The site on this target poses a mixed chemical problem. Greasy valines and leucines lie close to positively charged arginines and a lysine, and a glycine-rich loop offers little besides backbone. A binder has to cover the nonpolar patches without leaving the polar groups beside them short of partners.

The target is a transthyretin/hydroxyisourate hydrolase domain-containing protein from Pseudomonadota, possibly just one domain of it, and the binder is an antibody Fv. Nothing here was measured: every structure and every outcome comes from a prediction model.

Target: MQTISVHVVDVANGLVARNMRVDVLFHEAGQWRELVSGTVGGNGLVAAIEGVAEPMGAGRYELRLHVADYYRARGTALPEPAFMDVQVFRFAVADTTRHYHLPVKLTPWGLSCFRGA

Starting design: VH: QVQLLESGGKLVKPGGSLRLSCAASGFTYIGDESIWIRQAPGKGLEWISYIGYSSDFKIYADSLMGRFTISRDNAKNSLYLQMNSLRTEDTAVYYCARLDYMVNLWTDEITYETHWGQGTLVTVSS VL: DIVMTQSPLSLPVTPGEPASISCRSSQSLLDGYSNDELEWYLQKPGQSPQLLIYLLSNRMSGVPDRFSGSGSGTDFTLKISRVEAEDAGVYYCMQDIFGKWTFGGGTKVEIK

The predicted pose of the binder on its target:
């Protein structure tokens, strides 16, 4: 049974991106279905995502990061519309016996997301 | 080093108003999340209010019933608490506090930074 | 609303002996709502509260390793392996949920 973890860092401020909303979706029958939503905790992880007991298994996944809402709550002046609003990272799980760690480092103007493990 | 200093505590009559200030100083302090906490004489700690770096995100303890307003002035690196319609049960030492979850971008290690002021006494009495 | 309940309310301890303080929350911190955002504070007489432990079990810089935090779900514990005179004061657990801080009622540790 695979597990997924997400770690989110606000590089612009050198901070954990605490309280950012993060969603995980699974592609099924031509549609994206929400599996779980949570917020980034003080340890940089999203506990709700790590707490998913039964992932959908092999298939296509989508990570949604609510970047603009995070920076607005911190008082960062953003253009309207924001350069990055809700950012998406799509990935696939083929080996259901593996853990998939997704480190995210971001600013209002860009992000890096990759499989870290 | 970040240092926080509360001021403005004094004796006021019931129904009165008072504004508390919390000044922050430090070499590179940005101060992201700010909190007011109070402690009545001989009692425990009670959270009062929170303000994010943005002045638009504020939350208050329900027990305040809308009588207090938190605000900040980032240019002056200062936090404020406007207290109106004061009651005797508002007698307490008022603390400001700030916190950040700092991350070392090389190691991804998280350091929790928290700072508390020394407190300012508010007495509400006839 | 989450309620944090501490026990005991008063804890007299002989120097060199261990001490254990319990904190119980009315809701699980991990139950799909928030992360392990539990903190332990010490307030010495006449001083501001001092953070000892953050994120359940991480000691703040300068906090001796005789302090340890543990727990899961709704039950959390602060342990002091060998109490020293400077450890006297009131200990508070606290949960931070999106900026709303909920303190426990406090545990007064007295050195005999």
């Amino acid at each position: 049974m695979q597990t997924i973890s997400v770690h989110v860092v606000d590089v612009a401020n050198g901070l954990v991106a605490r309280n950012m909303r993060v969603d995980v979706l699974f592609h099924e029958a031509g549609q994206w279905r929400e599996l779980v939503s949570g917020t980034v905790g003080g340890n940089g992880l999203v506990a709700a995502i790590e707490g998913v007991a039964e992932p959908m298994g092999a298939g296509r996944y989508e990570l949604r990061l609510h970047v603009a809402d995070y920076y607005r709550a911190r008082g960062t002046a953003l253009p309207e519309p924001a350069f990055m609003d809700v950012q998406v990272f799509r990935f696939a799980v083929a080996d259901t016996t593996r853990h998939y760690h997704l480190p995210v480092k971001l600013t209002p103007w860009g992000l890096s997301c990759f499989r870290g493990a | 080093q970040v240092q926080l200093l509360e001021s403005g505590g004094k004796l006021v009559k019931p129904g009165g108003s008072l504004r508390l200030s919390c000044a922050a100083s430090g070499f590179t302090y940005i101060g992201d999340e700010s909190i007011w906490i109070r402690q009545a004489p001989g009692k425990g700690l009670e959270w009062i209010s929170y303000i994010g770096y943005s002045s638009d995100f504020k939350i208050y303890a329900d027990s305040l019933m809308g009588r207090f307003t938190i605000s900040r002035d980032n240019a002056k690196n200062s936090l404020y608490l406007q207290m109106n319609s004061l009651r005797t049960e508002d007698t307490a030492v008022y603390y400001c506090a700030r916190l950040d979850y700092m991350v070392n971008l090389w190691t991804d290690e998280i350091t929790y930074e928290t700072h508390w002021g020394q407190g300012t006494l508010v007495t509400v009495s006839s | 609303d989450i309620v944090m309940t501490q026990s005991p309310l008063s804890l007299p301890v002989t120097p060199g002996e261990p001490a254990s303080i319990s904190c119980r929350s009315s809701q699980s911190l991990l139950d799909g709502y928030s992360n392990d955002e539990l903190e332990w504070y010490l307030q010495k007489p006449g001083q501001s509260p001092q953070l000892l432990i953050y994120l359940l079990s991480n000691r703040m810089s300068g906090v001796p390793d005789r302090f340890s935090g543990s727990g899961s779900g709704t039950d959390f514990t602060l342990k002091i392996s060998r109490v020293e005179a400077e450890d006297a004061g009131v200990y508070y657990c606290m949960q931070d949920i999106f900026g709303k801080w909920t303190f426990g009622g406090g545990t007064k540790v007295e050195i005999k």

Numbering is sequential along each chain. Binder residues are labelled VH or VL, and unlabelled residues belong to the target. At the start, CDR-H3 lies along the strand from Gly14 to Val16, CDR-H1 and CDR-H2 meet the helix around Arg74, and VL faces the loop around Gly42. Each round mutates the working design, the best so far, and is judged against it.

## Round 1: VH L99F

VH Leu99, in CDR-H3, only grazes Arg18. With phenylalanine in its place, predicted affinity rises, and the mutation enters the working design. The ring's contact with Arg18 is just as marginal, so the contacts don't explain the gain. The larger side chain may support the loop better.

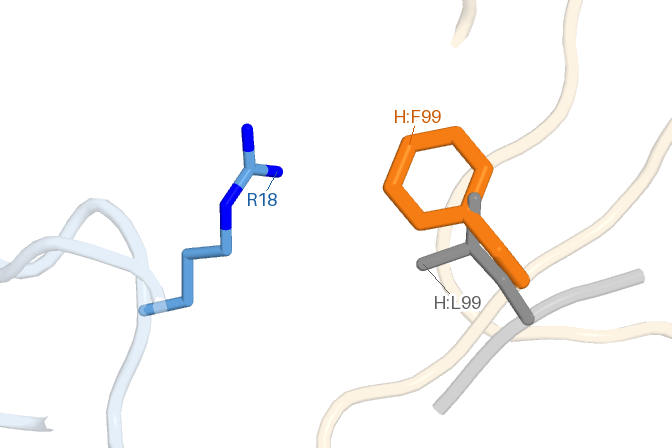
VH L99F beside Arg18, with the old side chain in gray, the new one in orange and target residues in blue. Only one of the repeated predictions is pictured each time, with dashes for its possible hydrogen bonds; the discussion ignores those that don't recur across predictions.

## Round 2: VL E37N

VL Glu37, in CDR-L1, forms a salt bridge with Arg18, rests against Gly41 and Gly42, and hydrogen-bonds to the Gly42 backbone. Asparagine has a strongly negative predicted effect, and the glutamate stays. The model cannot place this variant with confidence. Shorter and uncharged, asparagine probably cannot serve both the arginine and the loop.

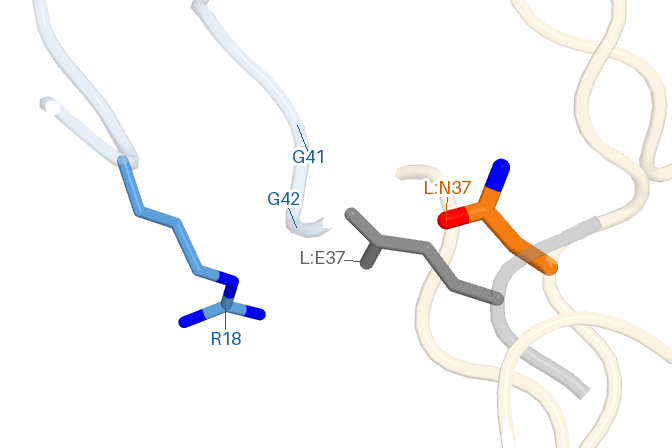
VL E37N laid onto the earlier design's pose, with Arg18, Gly41 and Gly42.

## Round 3: VL S34G

VL Ser34, also in CDR-L1, makes only a glancing contact with Ala47. The glycine variant is expected to be a much weaker binder and is dropped. No reliable pose emerges, which so faint a contact hardly explains. Glycine may loosen a loop that needs to hold its shape.

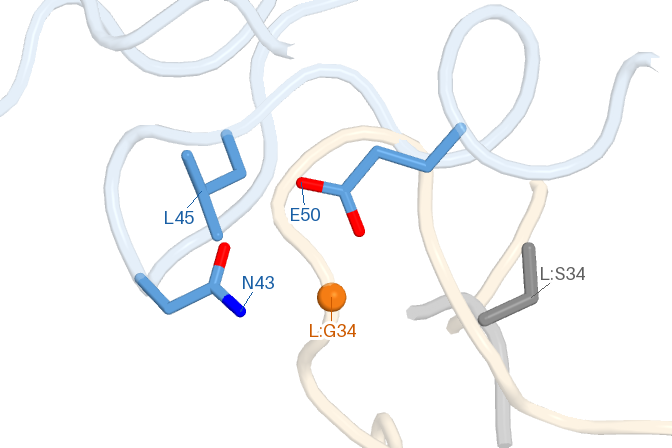
VL S34G laid onto the earlier design's pose, near Asn43, Leu45 and Glu50.

## Round 4: VH D32G

VH Asp32, in CDR-H1, forms a salt bridge with Arg74. When it becomes glycine, the modelled interface improves, and the mutation is kept. The glycine has no lasting target contact, but VL Tyr33 now lies against Ser37 and Gly38, and VL Asn35 against Gly41. The Fv seems to settle into a fit worth more than the ion pair, perhaps because exposed salt bridges compete with water.

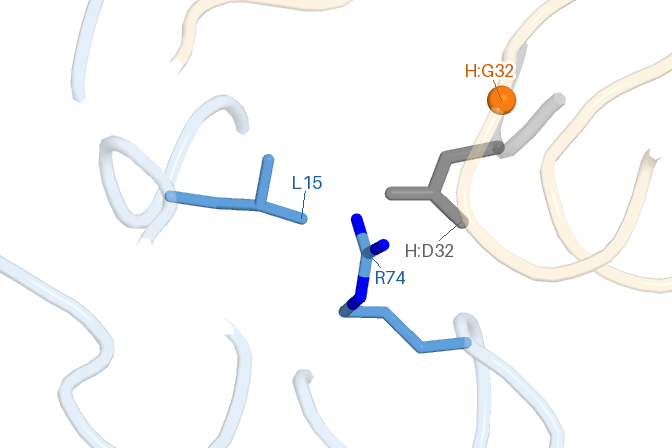
VH D32G with Leu15 and Arg74.

## Round 5: VL L30G

VL Leu30 brushes Ala47 from CDR-L1. Predicted affinity falls with glycine, so the leucine remains. The position loses touch with the target, and the contacts just gained by VL Tyr33 and VL Asn35 disappear. The leucine probably braces the loop that presents them.

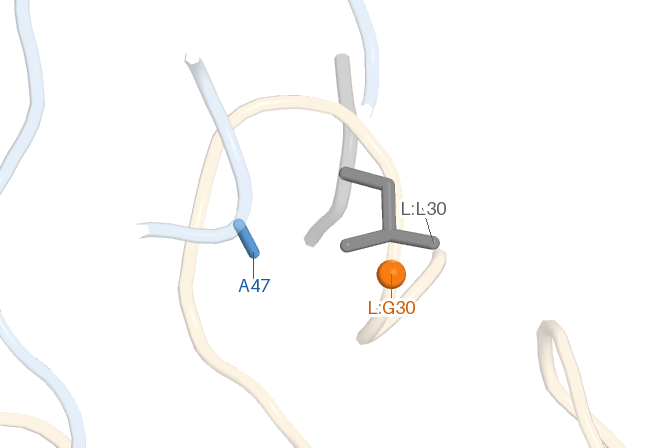
VL L30G next to Ala47.

## Round 6: VH F99L

VH Phe99, still at the edge of Arg18, is changed back to leucine, this time with VH Gly32 present. The predicted effect is negative, and phenylalanine is retained. Leucine makes no consistent target contact. VL Asp36 gains a hydrogen bond to Asn43, but VL Tyr33 leaves Ser37 and Gly38, and VL Asn35 leaves Gly41. The ring is thus favored in both backgrounds, possibly for how it seats the Fv.

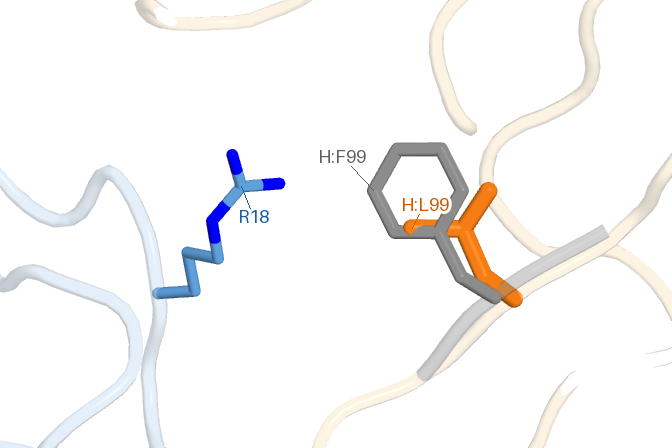
VH F99L beside Arg18.

## Round 7: VL Y33D + N35D

In CDR-L1, VL Tyr33 covers Ser37, Gly38 and Thr39. VL Asn35 touches Gly41 and hydrogen-bonds to Thr39 and the Ala47 backbone. With aspartate at both positions, the modelled interface deteriorates, and neither is adopted.

VL Asp33 just reaches Ala48, VL Asp35 bonds to the Gly42 backbone, and VL Phe98 loses its packing on Thr39. This uncharged patch probably has little use for carboxylates, though the blame cannot be divided between the mutations.

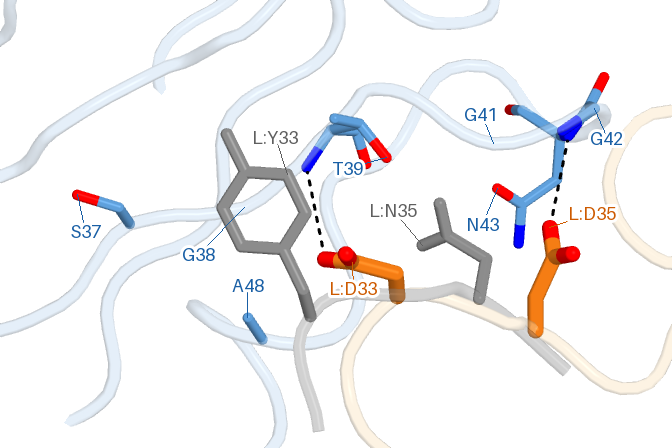
VL Y33D + N35D with Ser37, Gly38, Thr39, Gly41, Gly42 and Ala48.

## Round 8: VH G52N + S54A

In CDR-H2, VH Gly52 has no regular target contact, while VH Ser54 shares a backbone hydrogen bond with Ala73. The double mutant is expected to be a stronger binder and becomes the working design.

VH Asn52 lightly touches Ala73 and VH Ala54 nestles against it, while VH Asp100 comes away from Leu15. Modest side chains may suit this small nonpolar spot on the helix, but neither mutation can be credited alone.

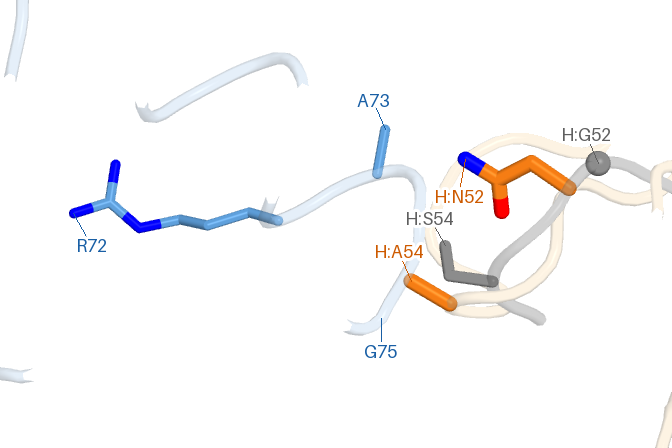
VH G52N + S54A near Arg72, Ala73 and Gly75.

## Round 9: VH N52Y

VH Asn52, with its light touch on Ala73, becomes tyrosine. Predicted affinity falls, and the asparagine stays. The tyrosine hydrogen-bonds to the Arg18 backbone and meets Asn19 and Ala73, and VH Ser55 also reaches Ala73. However, VH Tyr53 loses Gly75, VH Ala54 loses Ala73, and VL Tyr33 loses a contact with Arg21. The bulky ring appears to make its contacts at its neighbors' expense.

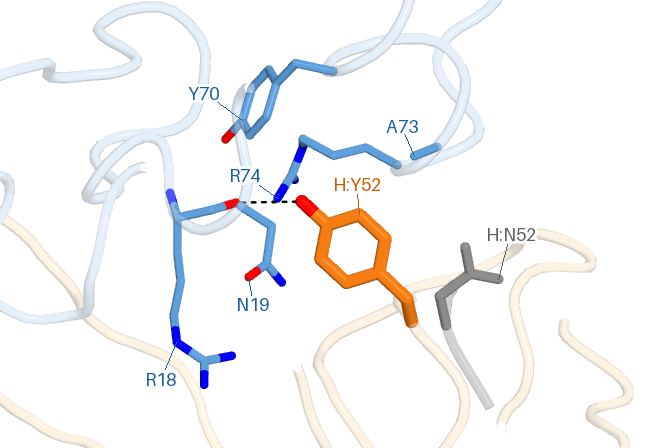
VH N52Y among Arg18, Asn19, Tyr70, Ala73 and Arg74.

## Round 10: VH E33K

VH Glu33, in CDR-H1, is salt-bridged to Arg18. Reversing its charge makes predicted affinity fall sharply, and the mutation is discarded. The model finds no convincing arrangement for the complex. Lysine would replace an attraction to the arginine with repulsion, the likely cause.

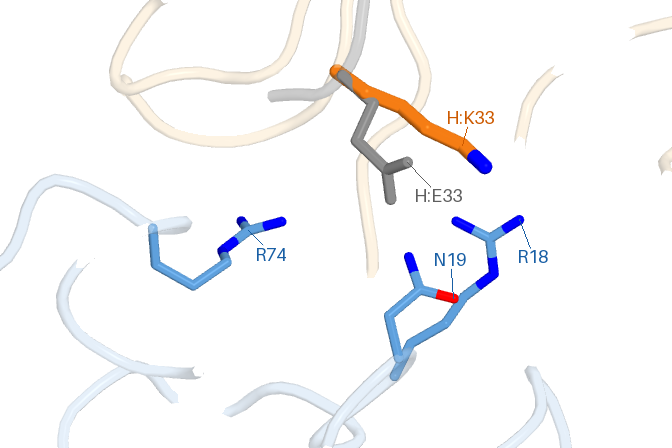
VH E33K laid onto the earlier design's pose, with Arg18, Asn19 and Arg74.

## Round 11: VH G32S

VH Gly32 now sits just within reach of Arg74. Serine leaves predicted affinity essentially unchanged, so the working design keeps glycine. The serine finds no stable partner on the target, although VH Asp100 returns to Leu15. This suggests that the gain in round 4 owed more to removing aspartate than to glycine's flexibility.

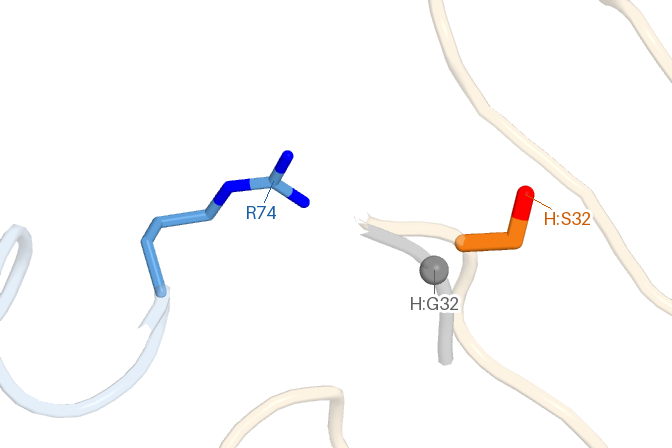
VH G32S near Arg74.

## Round 12: VL G99N

VL Gly99, in CDR-L3, makes no sustained contact with the target. The predicted effect of asparagine is positive, and it is carried forward. Its amide hydrogen-bonds to Arg18 and Asn19, plausibly supplying polar partners where glycine had no side chain to offer. VH Asp100 also packs against Leu15 and VL Glu37 against Gly42, while VL Tyr33 gives up Arg21, Ser37 and Gly38.

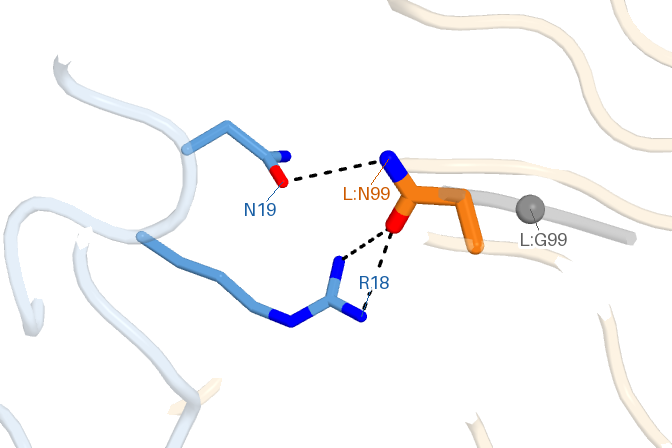
VL G99N with Arg18 and Asn19.

## Round 13: VL D31Y

VL Asp31, in CDR-L1, has no persistent target contact. A tyrosine here is expected to give a weaker binder and is not kept. The ring merely skims Gly51, and the contacts offer no clear explanation. The aspartate may help through loop shape or overall charge.

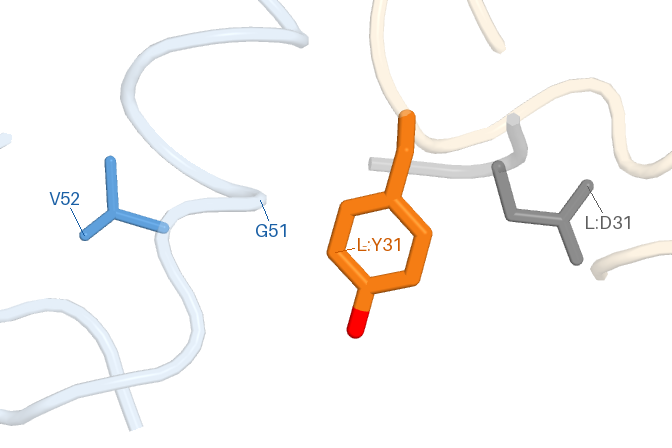
VL D31Y near Gly51 and Val52.

## Round 14: VH Y101K

VH Tyr101, in CDR-H3, pairs backbone to backbone with Val16 and lies against Val16, Arg18 and Gly42. With lysine, the modelled interface deteriorates severely, so the tyrosine remains. The variant has no trustworthy pose. Losing the flat ring while bringing a positive charge close to Arg18 probably costs on both counts.

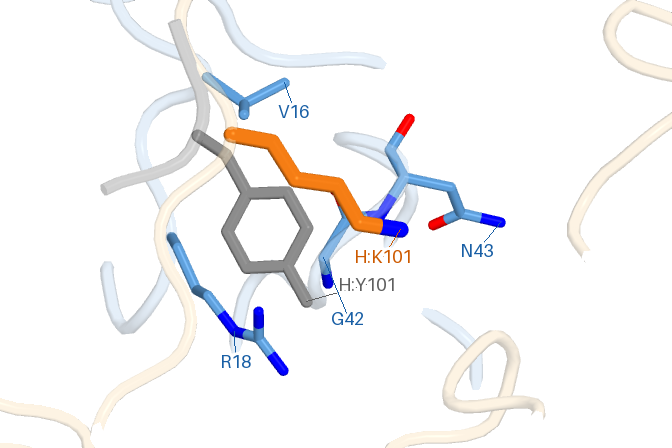
VH Y101K laid onto the earlier design's pose, with Val16, Arg18, Gly42 and Asn43.

## Round 15: VL D31Y + G32S

VL Asp31, which stays clear of the target, is mutated together with VL Gly32, whose backbone hydrogen-bonds to that of Ala48. Predicted affinity falls, and the pair is set aside.

VL Tyr31 now packs against Leu45, Ala47 and Glu50, VL Ser32 bonds to Glu50, and VH Tyr50 bonds to Asn19. But VL Glu37 loses its salt bridge to Arg18, and both it and VL Leu55 lose their packing on Gly42. The new contacts apparently draw VL off more valuable ones. Since VL D31Y was also unfavorable alone, the serine's share is unclear.

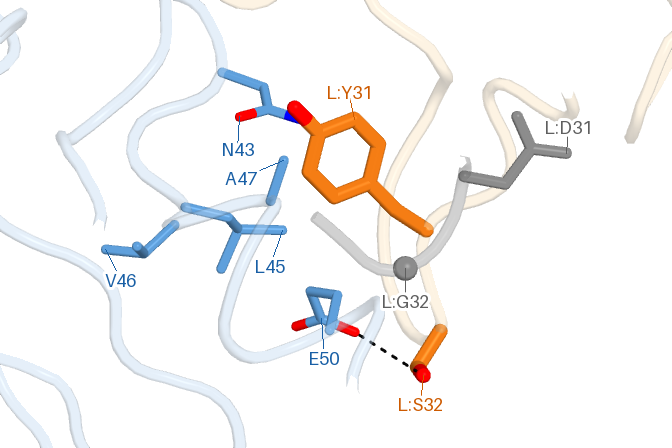
VL D31Y + G32S with the old binder laid onto the new pose, near Leu45, Ala47 and Glu50.

## Round 16: VH Y101W

VH Tyr101, bonded to the Val16 backbone and fitted against Val16, Arg18 and Gly42, now becomes tryptophan. The predicted effect is strongly negative, and the tyrosine stays. Tryptophan keeps the same contacts, but VH Phe99 loses Arg18 and VH Asp100 loses Leu15. The larger ring may distort CDR-H3, though these changes hardly account for so large a drop. Together with the lysine result, this suggests a close fit to tyrosine itself.

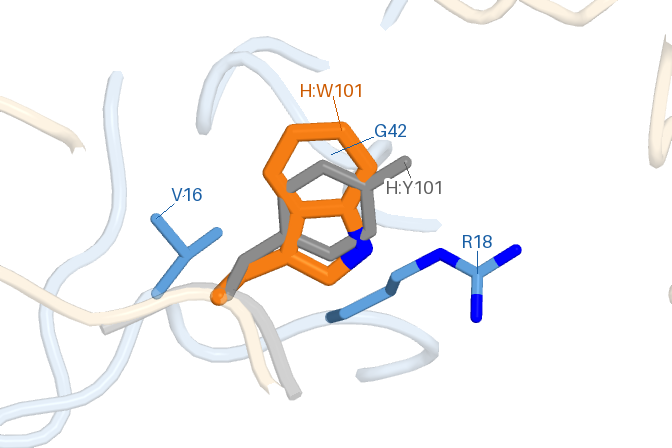
VH Y101W against Val16, Arg18 and Gly42.

## Round 17: VL F98E

VL Phe98, in CDR-L3, is in faint contact with Thr39. The glutamate variant is expected to be a weaker binder and is left behind. It makes no dependable target contact, so it probably gives up nonpolar cover for a charge with no partner.

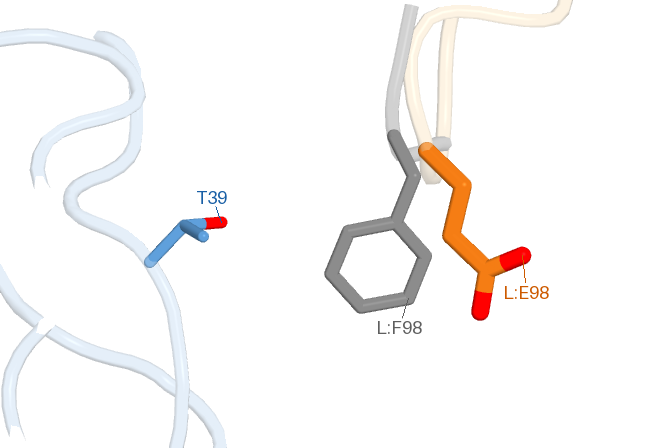
VL F98E beside Thr39.

## What the target wants

The best design is the one from round 12, carrying VH D32G + G52N + S54A + L99F and VL G99N. It has a confidently modelled interface and is expected to be a much stronger binder than the start.

Final design: VH: QVQLLESGGKLVKPGGSLRLSCAASGFTYIGGESIWIRQAPGKGLEWISYINYASDFKIYADSLMGRFTISRDNAKNSLYLQMNSLRTEDTAVYYCARFDYMVNLWTDEITYETHWGQGTLVTVSS VL: DIVMTQSPLSLPVTPGEPASISCRSSQSLLDGYSNDELEWYLQKPGQSPQLLIYLLSNRMSGVPDRFSGSGSGTDFTLKISRVEAEDAGVYYCMQDIFNKWTFGGGTKVEIK

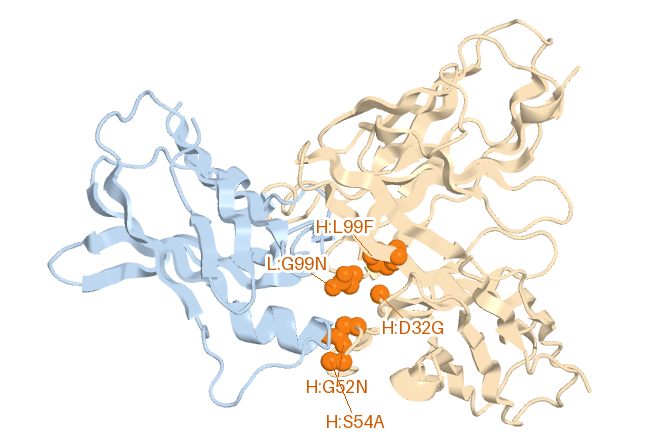
The final complex, with the target in pale blue, the binder in pale orange and side chains that differ from the start as orange spheres.

The predictions favor surrounding Arg18 with acidic and polar partners. VH Glu33, VL Glu37 and VL Asp96 form salt bridges to it, VL Asn99 adds hydrogen bonding, and aromatic VH Phe99 and VH Tyr101 pack against it.

Along the strand, CDR-H3 pairs its backbone with Gly14 and Val16, while hydrophobic VH Met102, VH Val103, VH Leu105 and VH Ile110 cover Val9, Val11, Leu15 and Val16. VH Asp108 pairs with Lys105, and VH Asp100 with Arg74. These side chains were never varied, so their support comes from the modelled structure alone.

Near the Ala73 helix, the predictions favor a small neutral residue at VH position 32 and the compact pair VH Asn52 and VH Ala54. In CDR-L1, they favor keeping VL Leu30, VL Asp31 and VL Ser34, even though these make little direct contact.

They disfavor lysine or the loss of a glutamate beside Arg18, acids facing the Thr39 patch, new glycines in CDR-L1, and larger rings at VH positions 52 and 101. An added contact tends to pay only when the network around Arg18 and the neighboring loops stay in place.